# Fitting a minibinder to the helical face of an HPt domain

The site on this HPt domain-containing protein from Bermanella poses a problem of mixed chemistry. Leucines and a methionine offer a greasy patch, glycines leave stretches of helical backbone exposed, and charged and polar side chains lie around both. A binder has to cover the nonpolar surface while giving the polar groups either a partner or access to water.

The target sequence is: MSDWPSQLPGLDINQALTQLGGKKNLYLRLMGMFMDGHAQDAEHIRAAANNQDWTSVYEINHALKGVTGNIAATDLYQLCVALDAKLKQENHDVAEELDQMPGAMAQLLESVETVKNLPAE

The starting minibinder, 81 residues long, is: SSLLRLLKNLVVMAEEYQEDMPEENNFIIENQLDEIEDVKIGEVEEEDKKEMIKALEVLAKIVDKKKIQKTIKKLKKKLSQ

Here is the predicted structure of the unmutated complex.
Amino acid sequence: MSDWPSQLPGLDINQALTQLGGKKNLYLRLMGMFMDGHAQDAEHIRAAANNQDWTSVYEINHALKGVTGNIAATDLYQLCVALDAKLKQENHDVAEELDQMPGAMAQLLESVETVKNLPAE
Amino acid sequence: SSLLRLLKNLVVMAEEYQEDMPEENNFIIENQLDEIEDVKIGEVEEEDKKEMIKALEVLAKIVDKKKIQKTIKKLKKKLSQ
Repeated sequence: MSDWPSQLPGLDINQALTQLGGKKNLYLRLMGMFMDGHAQDAEHIRAAANNQDWTSVYEINHALKGVTGNIAATDLYQLCVALDAKLKQENHDVAEELDQMPGAMAQLLESVETVKNLPAE
Repeated sequence: SSLLRLLKNLVVMAEEYQEDMPEENNFIIENQLDEIEDVKIGEVEEEDKKEMIKALEVLAKIVDKKKIQKTIKKLKKKLSQ
């Protein structure tokens, strides 16, 4: 791993690259798609929950869980796992998860931006 | 919808990377299709369902992994109900 850190806050870069066969260009592409499509997901999940639209909460959370797993965004991924587990039990007492997601997302977005700005080799 | 966007992104990734990095891209596709398969699709709008089927058909033409083909078939059946 020339020049990249092994991790940043909320982002396990080494795990992601191991999963992706060391393919930095593929990882950068995934992070770009994450920024384009999922940067507001914590807000969208909260809004759906406030409207009692649990179908939308479930759908958004599953999409977010998949993409955070692929980039090894470990803190946000674990919140998605916890939320999914409650929703599968039809447990809508999810304030604990929803209150933490905005902070975990903000931390992740900062780390993703750092990776995108790393010096070229 | 979030699911449609996810499928469209998988098609883009497959078009860009499947030939050169099939195993790595298959990992991404499998993970994200498994998440879609776990969702109850009953309230997806009919127009989104049609677009999701189109995206799945494009993906099926690019990817040559049996597990992914099986998952695509299952999803297309659910979306056609």

Nothing here is measured in the lab; every structure and every effect comes from computation. Each variant is built on the best design so far, which I call the template.

At the start, the binder's first helix runs across the target's Leu26, Leu30 and Met33. Its second helix passes from the target's Leu20 over Asn70 to His62, and the loop that follows reaches the target's Tyr58.

## The second helix and its flanking loops

With E24L+I28H+V44L, the modelled interface deteriorates sharply. In the template, the binder's Ile28 nestles among the target's Leu20, Leu26, Leu30 and Asn70, binder Glu24 lies against target Leu20 and Lys23, and binder Val44 only grazes target Glu59. The variant cannot be placed reliably, so there are no new contacts to read. A polar histidine among leucines is a plausible culprit, though the changes cannot be separated.

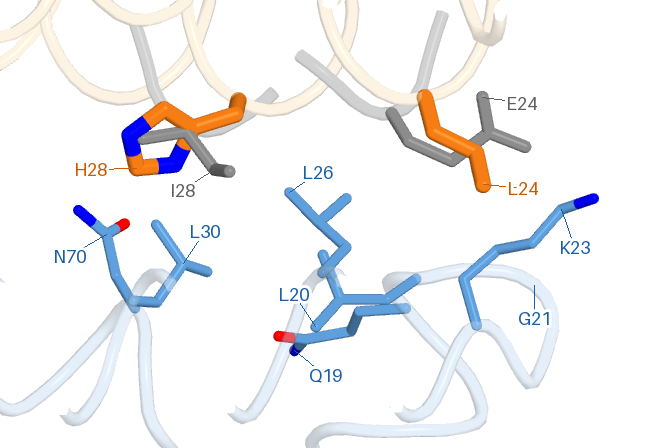
I28H and E24L near target Leu20, Lys23, Leu26 and Leu30, with old side chains in gray, new ones in orange and target residues in blue. Only one of the repeated predictions is pictured each time, with dashes for its possible hydrogen bonds; some don't hold up in repeat predictions, and the text doesn't count them.

M21Y+N31R gives a better predicted binder and becomes the template. The binder's Tyr21 keeps methionine's contact with target Lys23 and trades target Leu26 for a hydrogen bond to target Asn25. Binder Arg31 preserves the hydrogen bond to target Asn70 and also lies over the neighbouring Gly66 and Gly69. Glycines leave room for a long side chain to approach a helix, so either this reach or the tyrosine's new bond could supply the gain.

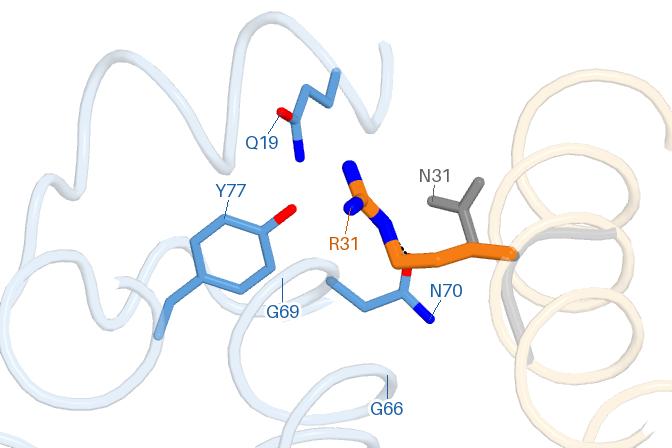
N31R beside target Gly66, Gly69 and Asn70.

I28V+R31K is computed to be strongly unfavorable. Of the target's Leu20, Leu26, Leu30 and Asn70, the binder's Val28 retains only Leu30, while its Lys31 leaves the glycines and scarcely reaches Asn70. Both changes look conservative, but together they appear to loosen the middle of the interface.

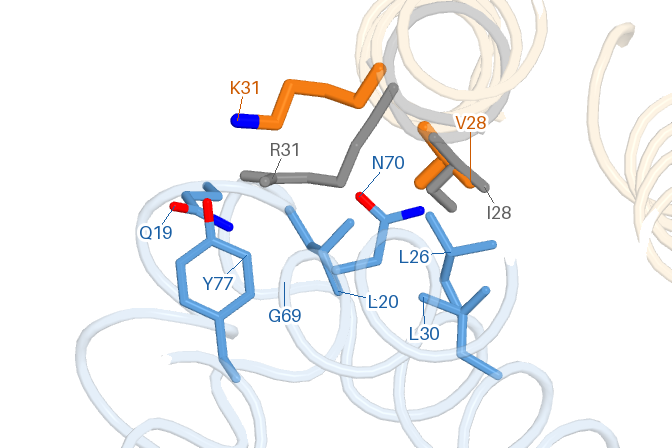
I28V and R31K with target Leu20, Leu26, Leu30, Gly69 and Asn70.

With Q32N+E35N+V39Y, the modelled interaction gets stronger, and all three changes carry forward. The binder's Asn32 hydrogen-bonds to target Asn70, which glutamine only brushes. Binder Asn35 exchanges a salt bridge to target Lys65 for hydrogen bonds to that lysine and to target His62, including its backbone. Binder Tyr39 adds target Tyr58 to valine's contacts with Glu59 and His62. Short amides seem suited to this close approach and a ring to the broader surface beyond, although their shares of the gain are unknown.

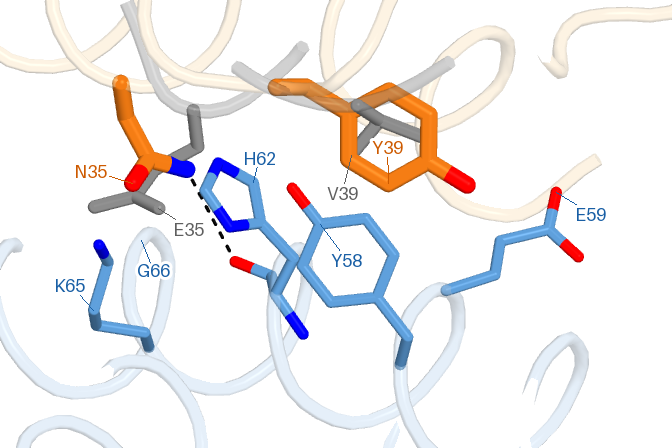
E35N and V39Y against target Tyr58, Glu59, His62 and Lys65.

## The amino terminus and the two helices

Under S2A+R5K+N9E+K40P, the modelled interface improves, making this the template. The binder's Ala2 touches target Glu59 and Ile60, and the backbones of binder Ala2 and Leu3 both bond to Glu59, as the free amides at a helix start often do with a carboxylate. Binder Glu9 stays on target Met33 and gains a hydrogen bond to His38. Binder Lys5 keeps the bond to target Gly37, while binder Pro40 still touches target Tyr58 but loses its backbone bond there. The benefit may come from a better-seated first helix.

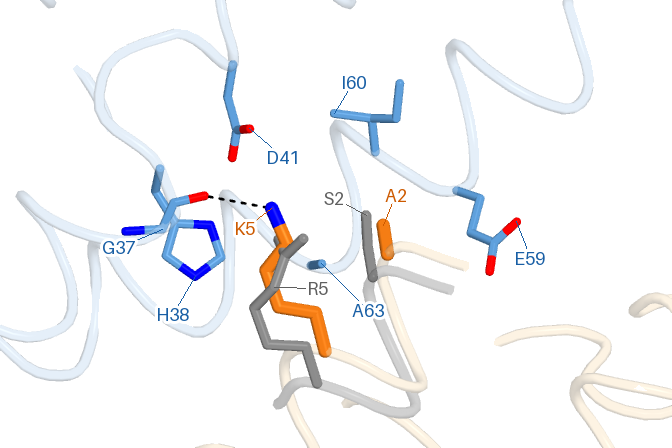
S2A and R5K near target Gly37, Glu59 and Ile60.

E24F+R31N+Y39V makes a far poorer predicted binder. It removes the salt bridge from binder Glu24 to target Lys23, the arginine that now bonds to target Gly69's backbone, and the ring resting on target Tyr58, Glu59 and His62. No trustworthy bound arrangement emerges, perhaps because widely spaced supports go at once.

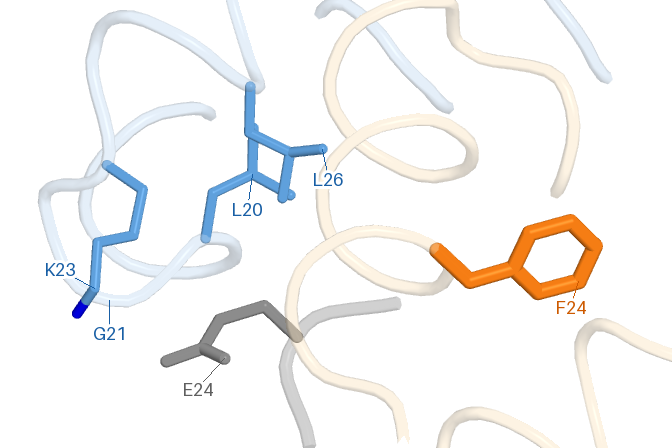
E24F, laid onto the earlier design's pose, near target Leu20, Lys23 and Leu26.

L6E+R31E leaves the modelled interface about the same, and the template stays. The binder's Glu6 settles against target Ala63, which leucine only skims, while its Glu31 finds no lasting partner. The backbone bonds from binder Ala2 and Leu3 to target Glu59 also go. Unless Glu6 compensates, neither those bonds nor Arg31 is indispensable.

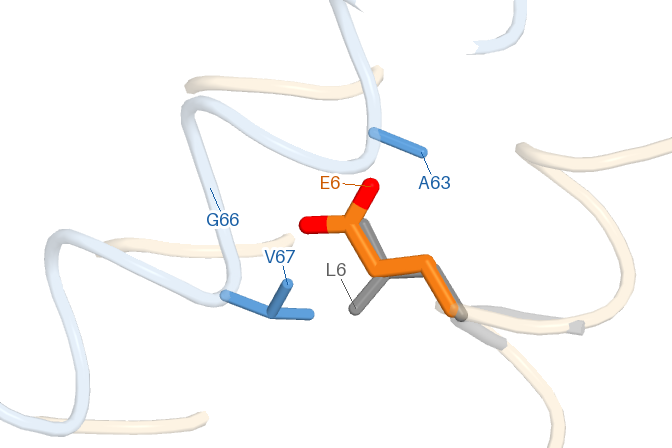
L6E beside target Ala63, Gly66 and Val67.

For L3A+N25Q+F27M+R31M, the modelled interaction gets much weaker. The binder's Ala3 loses leucine's hold on target Glu59 and Ala63, and the two residues before it shed contacts too. Binder Met27 still meets target Gln19, binder Gln25 makes no stable contact, and binder Met31 gives up the bond to target Gly69. Since position 31 can accept glutamate, I suspect the loosened amino terminus.

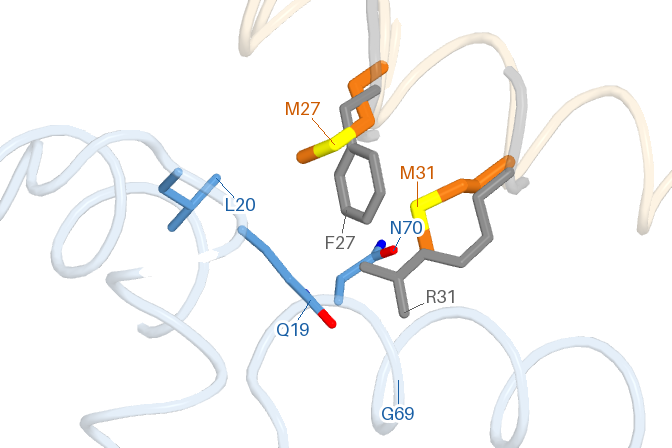
R31M and F27M near target Gln19, Leu20, Gly69 and Asn70.

R31K+Y39V is computed to be unfavorable. The binder's Lys31 fails to reproduce the bond to target Gly69, and its Val39 keeps target Tyr58 and His62 but loses Glu59. The binder's first three residues also lose their hydrogen bonds to that glutamate, so the tyrosine may help organize this corner.

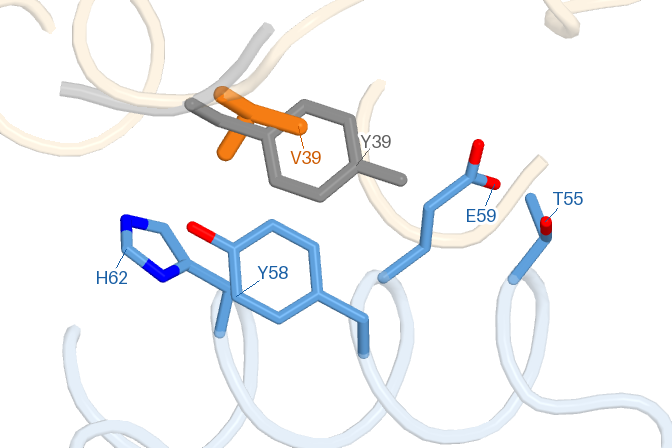
Y39V with target Thr55, Tyr58, Glu59 and His62.

## The first helix and the target's Arg29

With V12I+E16R, the modelled interaction is essentially unchanged, and neither change is kept. The binder's Ile12 touches target Met33 just as valine does. Binder Arg16 replaces a salt bridge to target Arg29 with a like charge close by. The small consequence suggests that this pair contributes little, perhaps because water screens it.

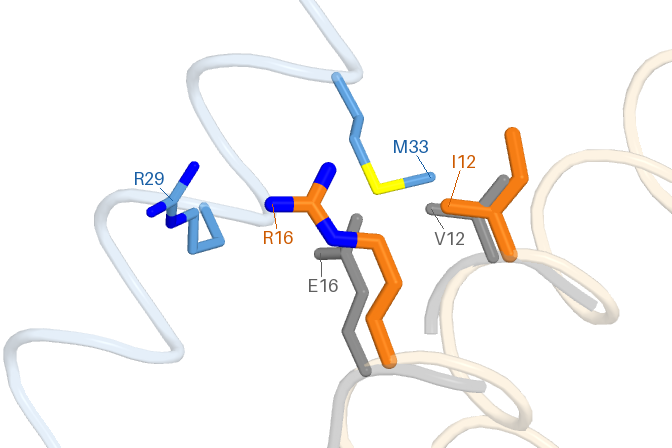
V12I and E16R opposite target Arg29 and Met33.

E9D+E16Y+Y21F+F27G yields a poorer predicted binder. The binder's shorter Asp9 loses target His38, its Tyr16 cannot form the salt bridge to target Arg29, its Phe21 lacks the hydroxyl to bond with target Asn25, and its Gly27 leaves target Gln19 behind. Glycine may also destabilize the helix. No single loss can be assigned the cost.

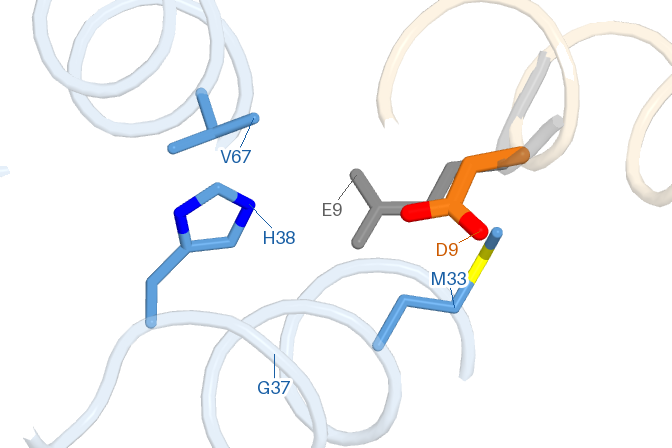
E9D near target Met33, Gly37 and His38.

## Around the target's Glu59 and His62

With L3A+E16L+D38S, the modelled interface deteriorates badly. The binder's Ala3 again disengages, and its Ala2 comes away from target Ile60. Binder Leu16 hardly reaches target Arg29, while binder Ser38 gains a hydrogen bond to target His62 but forfeits the salt bridge to Lys88. The repeated pattern points toward position 3, although the lost aspartate could matter too.

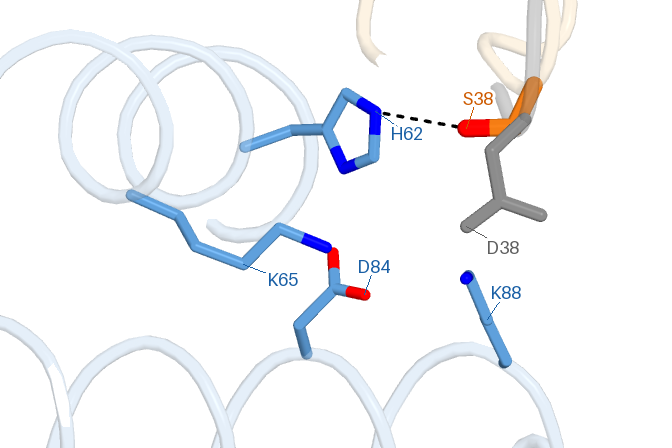
D38S among target His62, Lys65, Asp84 and Lys88.

N32H+Y39R is computed to be highly unfavorable. Yet the binder's His32 keeps the bond to target Asn70 and adds contact with Gly66 and Val67, and its Arg39 touches the same target residues as tyrosine. Binder Leu3 slips off target Ala63, and binder Asp38 off target His62, but the contacts do not really explain so large a drop.

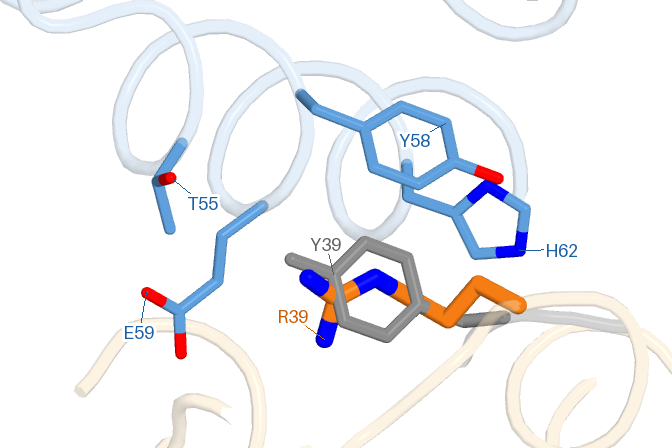
Y39R against target Tyr58, Glu59 and His62.

L3I+N35E makes a comparable predicted binder, so the template stands. The binder's Ile3 stays engaged, touching target Glu59 and His62, which fits a need for aliphatic bulk there. Binder Glu35 recovers the salt bridge to target Lys65 at the expense of asparagine's side-chain hydrogen bonds, apparently a fair exchange.

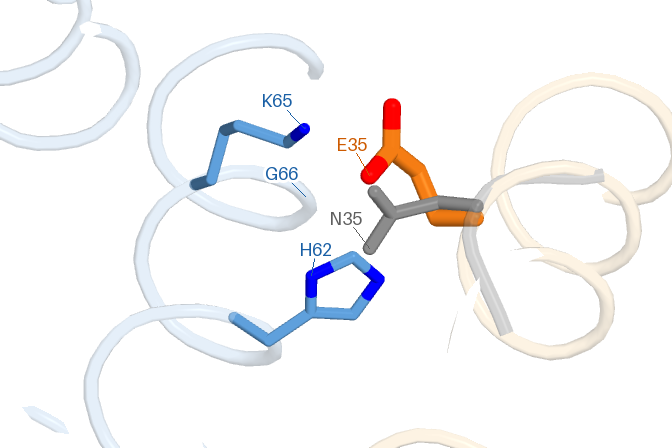
N35E beside target His62, Lys65 and Gly66.

## The leucine patch and its rim

For V12T+F27H+I28V+R31L, the modelled interaction gets far weaker. The binder's Val28 touches target Leu26 in place of Leu20, Leu30 and Asn70. Binder His27 moves from target Gln19 to Leu20, binder Leu31 from target Gly69 to Gln19, and binder Thr12 leaves target Met33. This wholesale switching of partners suggests that the helices shift on the hydrophobic patch.

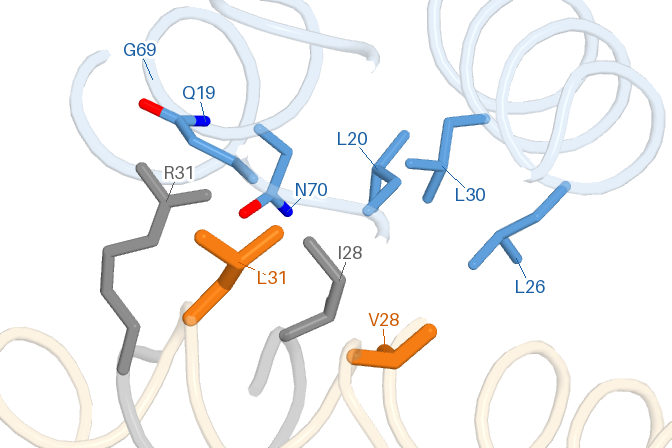
R31L and I28V with target Gln19, Leu20, Leu26, Leu30 and Asn70.

Under S1A+Y21N+N25D, the modelled interface deteriorates. The binder's Ala1 still bonds to target Glu59, through its backbone, and its Asp25 gains a salt bridge to target Arg29. However, binder Asn21 leaves target Lys23 and Asn25 for Leu26, a leucine that the binder's Met13 and Tyr17 now no longer cover. The new ion pair seems not to repay the lost packing.

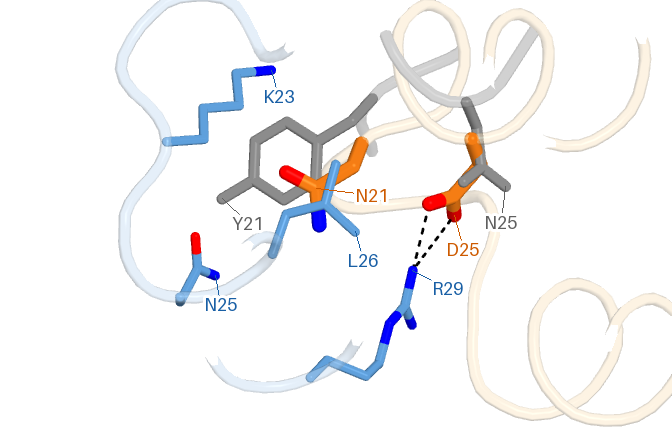
Y21N and N25D near target Lys23, Asn25, Leu26 and Arg29.

## The first helix and the target's His38

L6H+E9D is computed to be roughly neutral and is not carried forward. The binder's His6 rests on target Ala63, and its Asp9 keeps target Met33 while losing His38. Binder Lys5 also lets go of target Gly37, so the hydrogen bonds along this edge appear expendable.

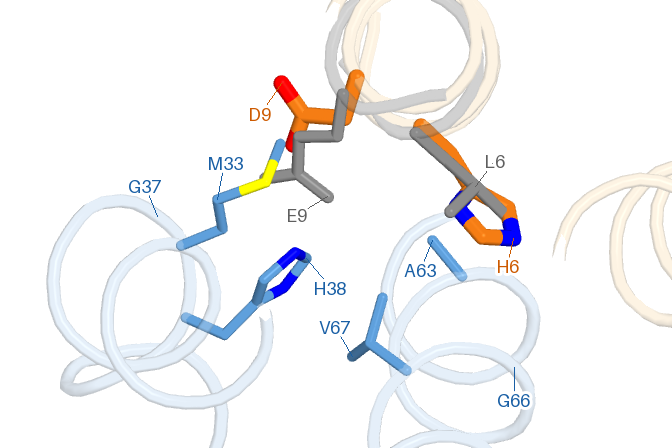
E9D and L6H near target Met33, His38 and Ala63.

With K5D+E9D+Y17F, the modelled interface holds about level, and the template is retained. The bonds to target Gly37 and His38 disappear again, supporting the same reading. The binder's Phe17 covers target Leu26 and Arg29 as tyrosine does, so the ring seems sufficient without its hydroxyl.

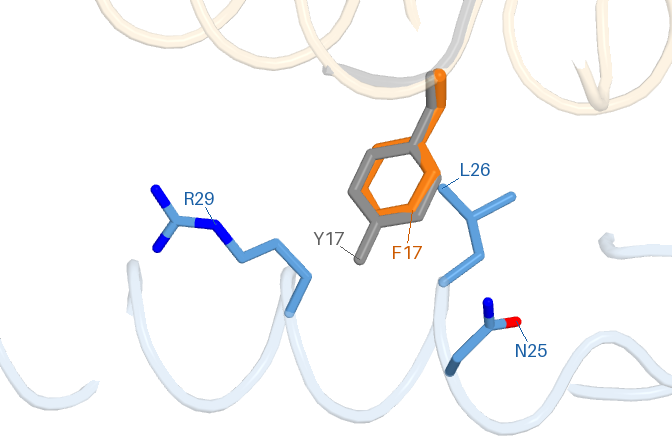
Y17F beside target Asn25, Leu26 and Arg29.

A2G+E9P+Y21D+D38L produces a much poorer predicted binder. The binder's Gly2 only brushes the target, and its Leu38 loses the salt bridge to target Lys88, although its Asp21 gains one to target Lys23. Binder Pro9 still touches target Met33, but binder Met13 no longer does. Glycine and proline probably disturb the first helix, an effect that cannot be separated from the other changes.

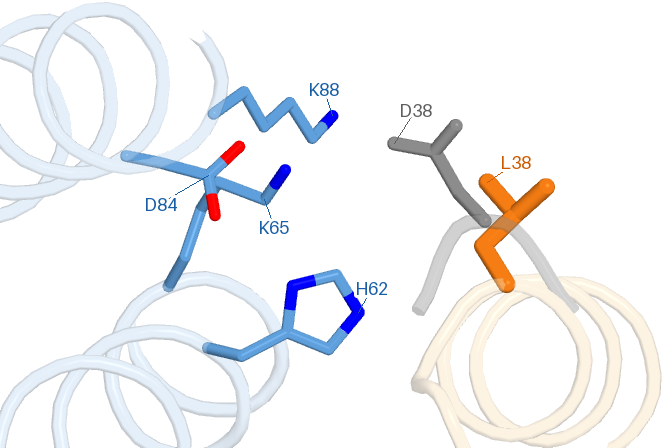
D38L among target His62, Lys65, Asp84 and Lys88.

## The whole interface

The best design carries M21Y+N31R, Q32N+E35N+V39Y and S2A+R5K+N9E+K40P. It is a far better predicted binder than the start, with a confidently modelled interface.

Its sequence is: SALLKLLKELVVMAEEYQEDYPEENNFIIERNLDNIEDYPIGEVEEEDKKEMIKALEVLAKIVDKKKIQKTIKKLKKKLSQ

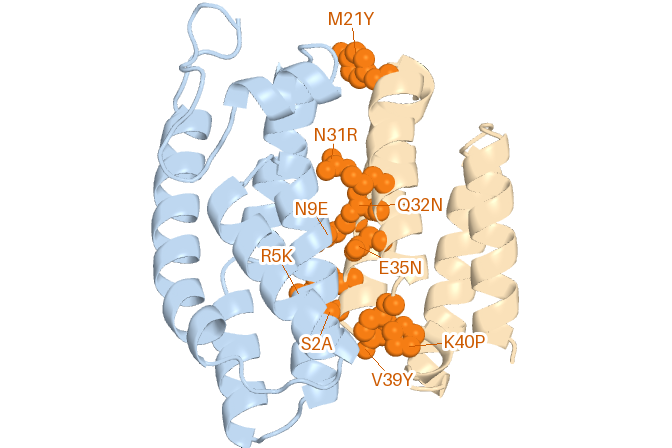
The final complex, with the target in pale blue, the binder in pale orange and side chains that differ from the start as orange spheres.

Because every variant combines changes, the preferences at single positions are inferences. The predictions favor a hydrophobic centre, with the binder's Ile28, Met13 and an aromatic ring at 17 covering the target's leucines. Near target Glu59 and His62, they favor leucine or isoleucine at binder position 3 and tyrosine at 39. Around the rim, they favor binder Tyr21 reaching target Asn25, and acids at binder positions 24 and 38 facing target Lys23 and Lys88. The binder's Arg31 and Asn32 suit target Gly69 and Asn70, though glutamate is tolerated at 31, as it is in place of Asn35.

Binder positions 5, 6, 9 and 16 allow some latitude. The predictions argue against shrinking binder residues 3 or 28, replacing the tyrosines at 21 and 39, removing the acids at 24 and 38, or putting glycine or proline into the contacting helices.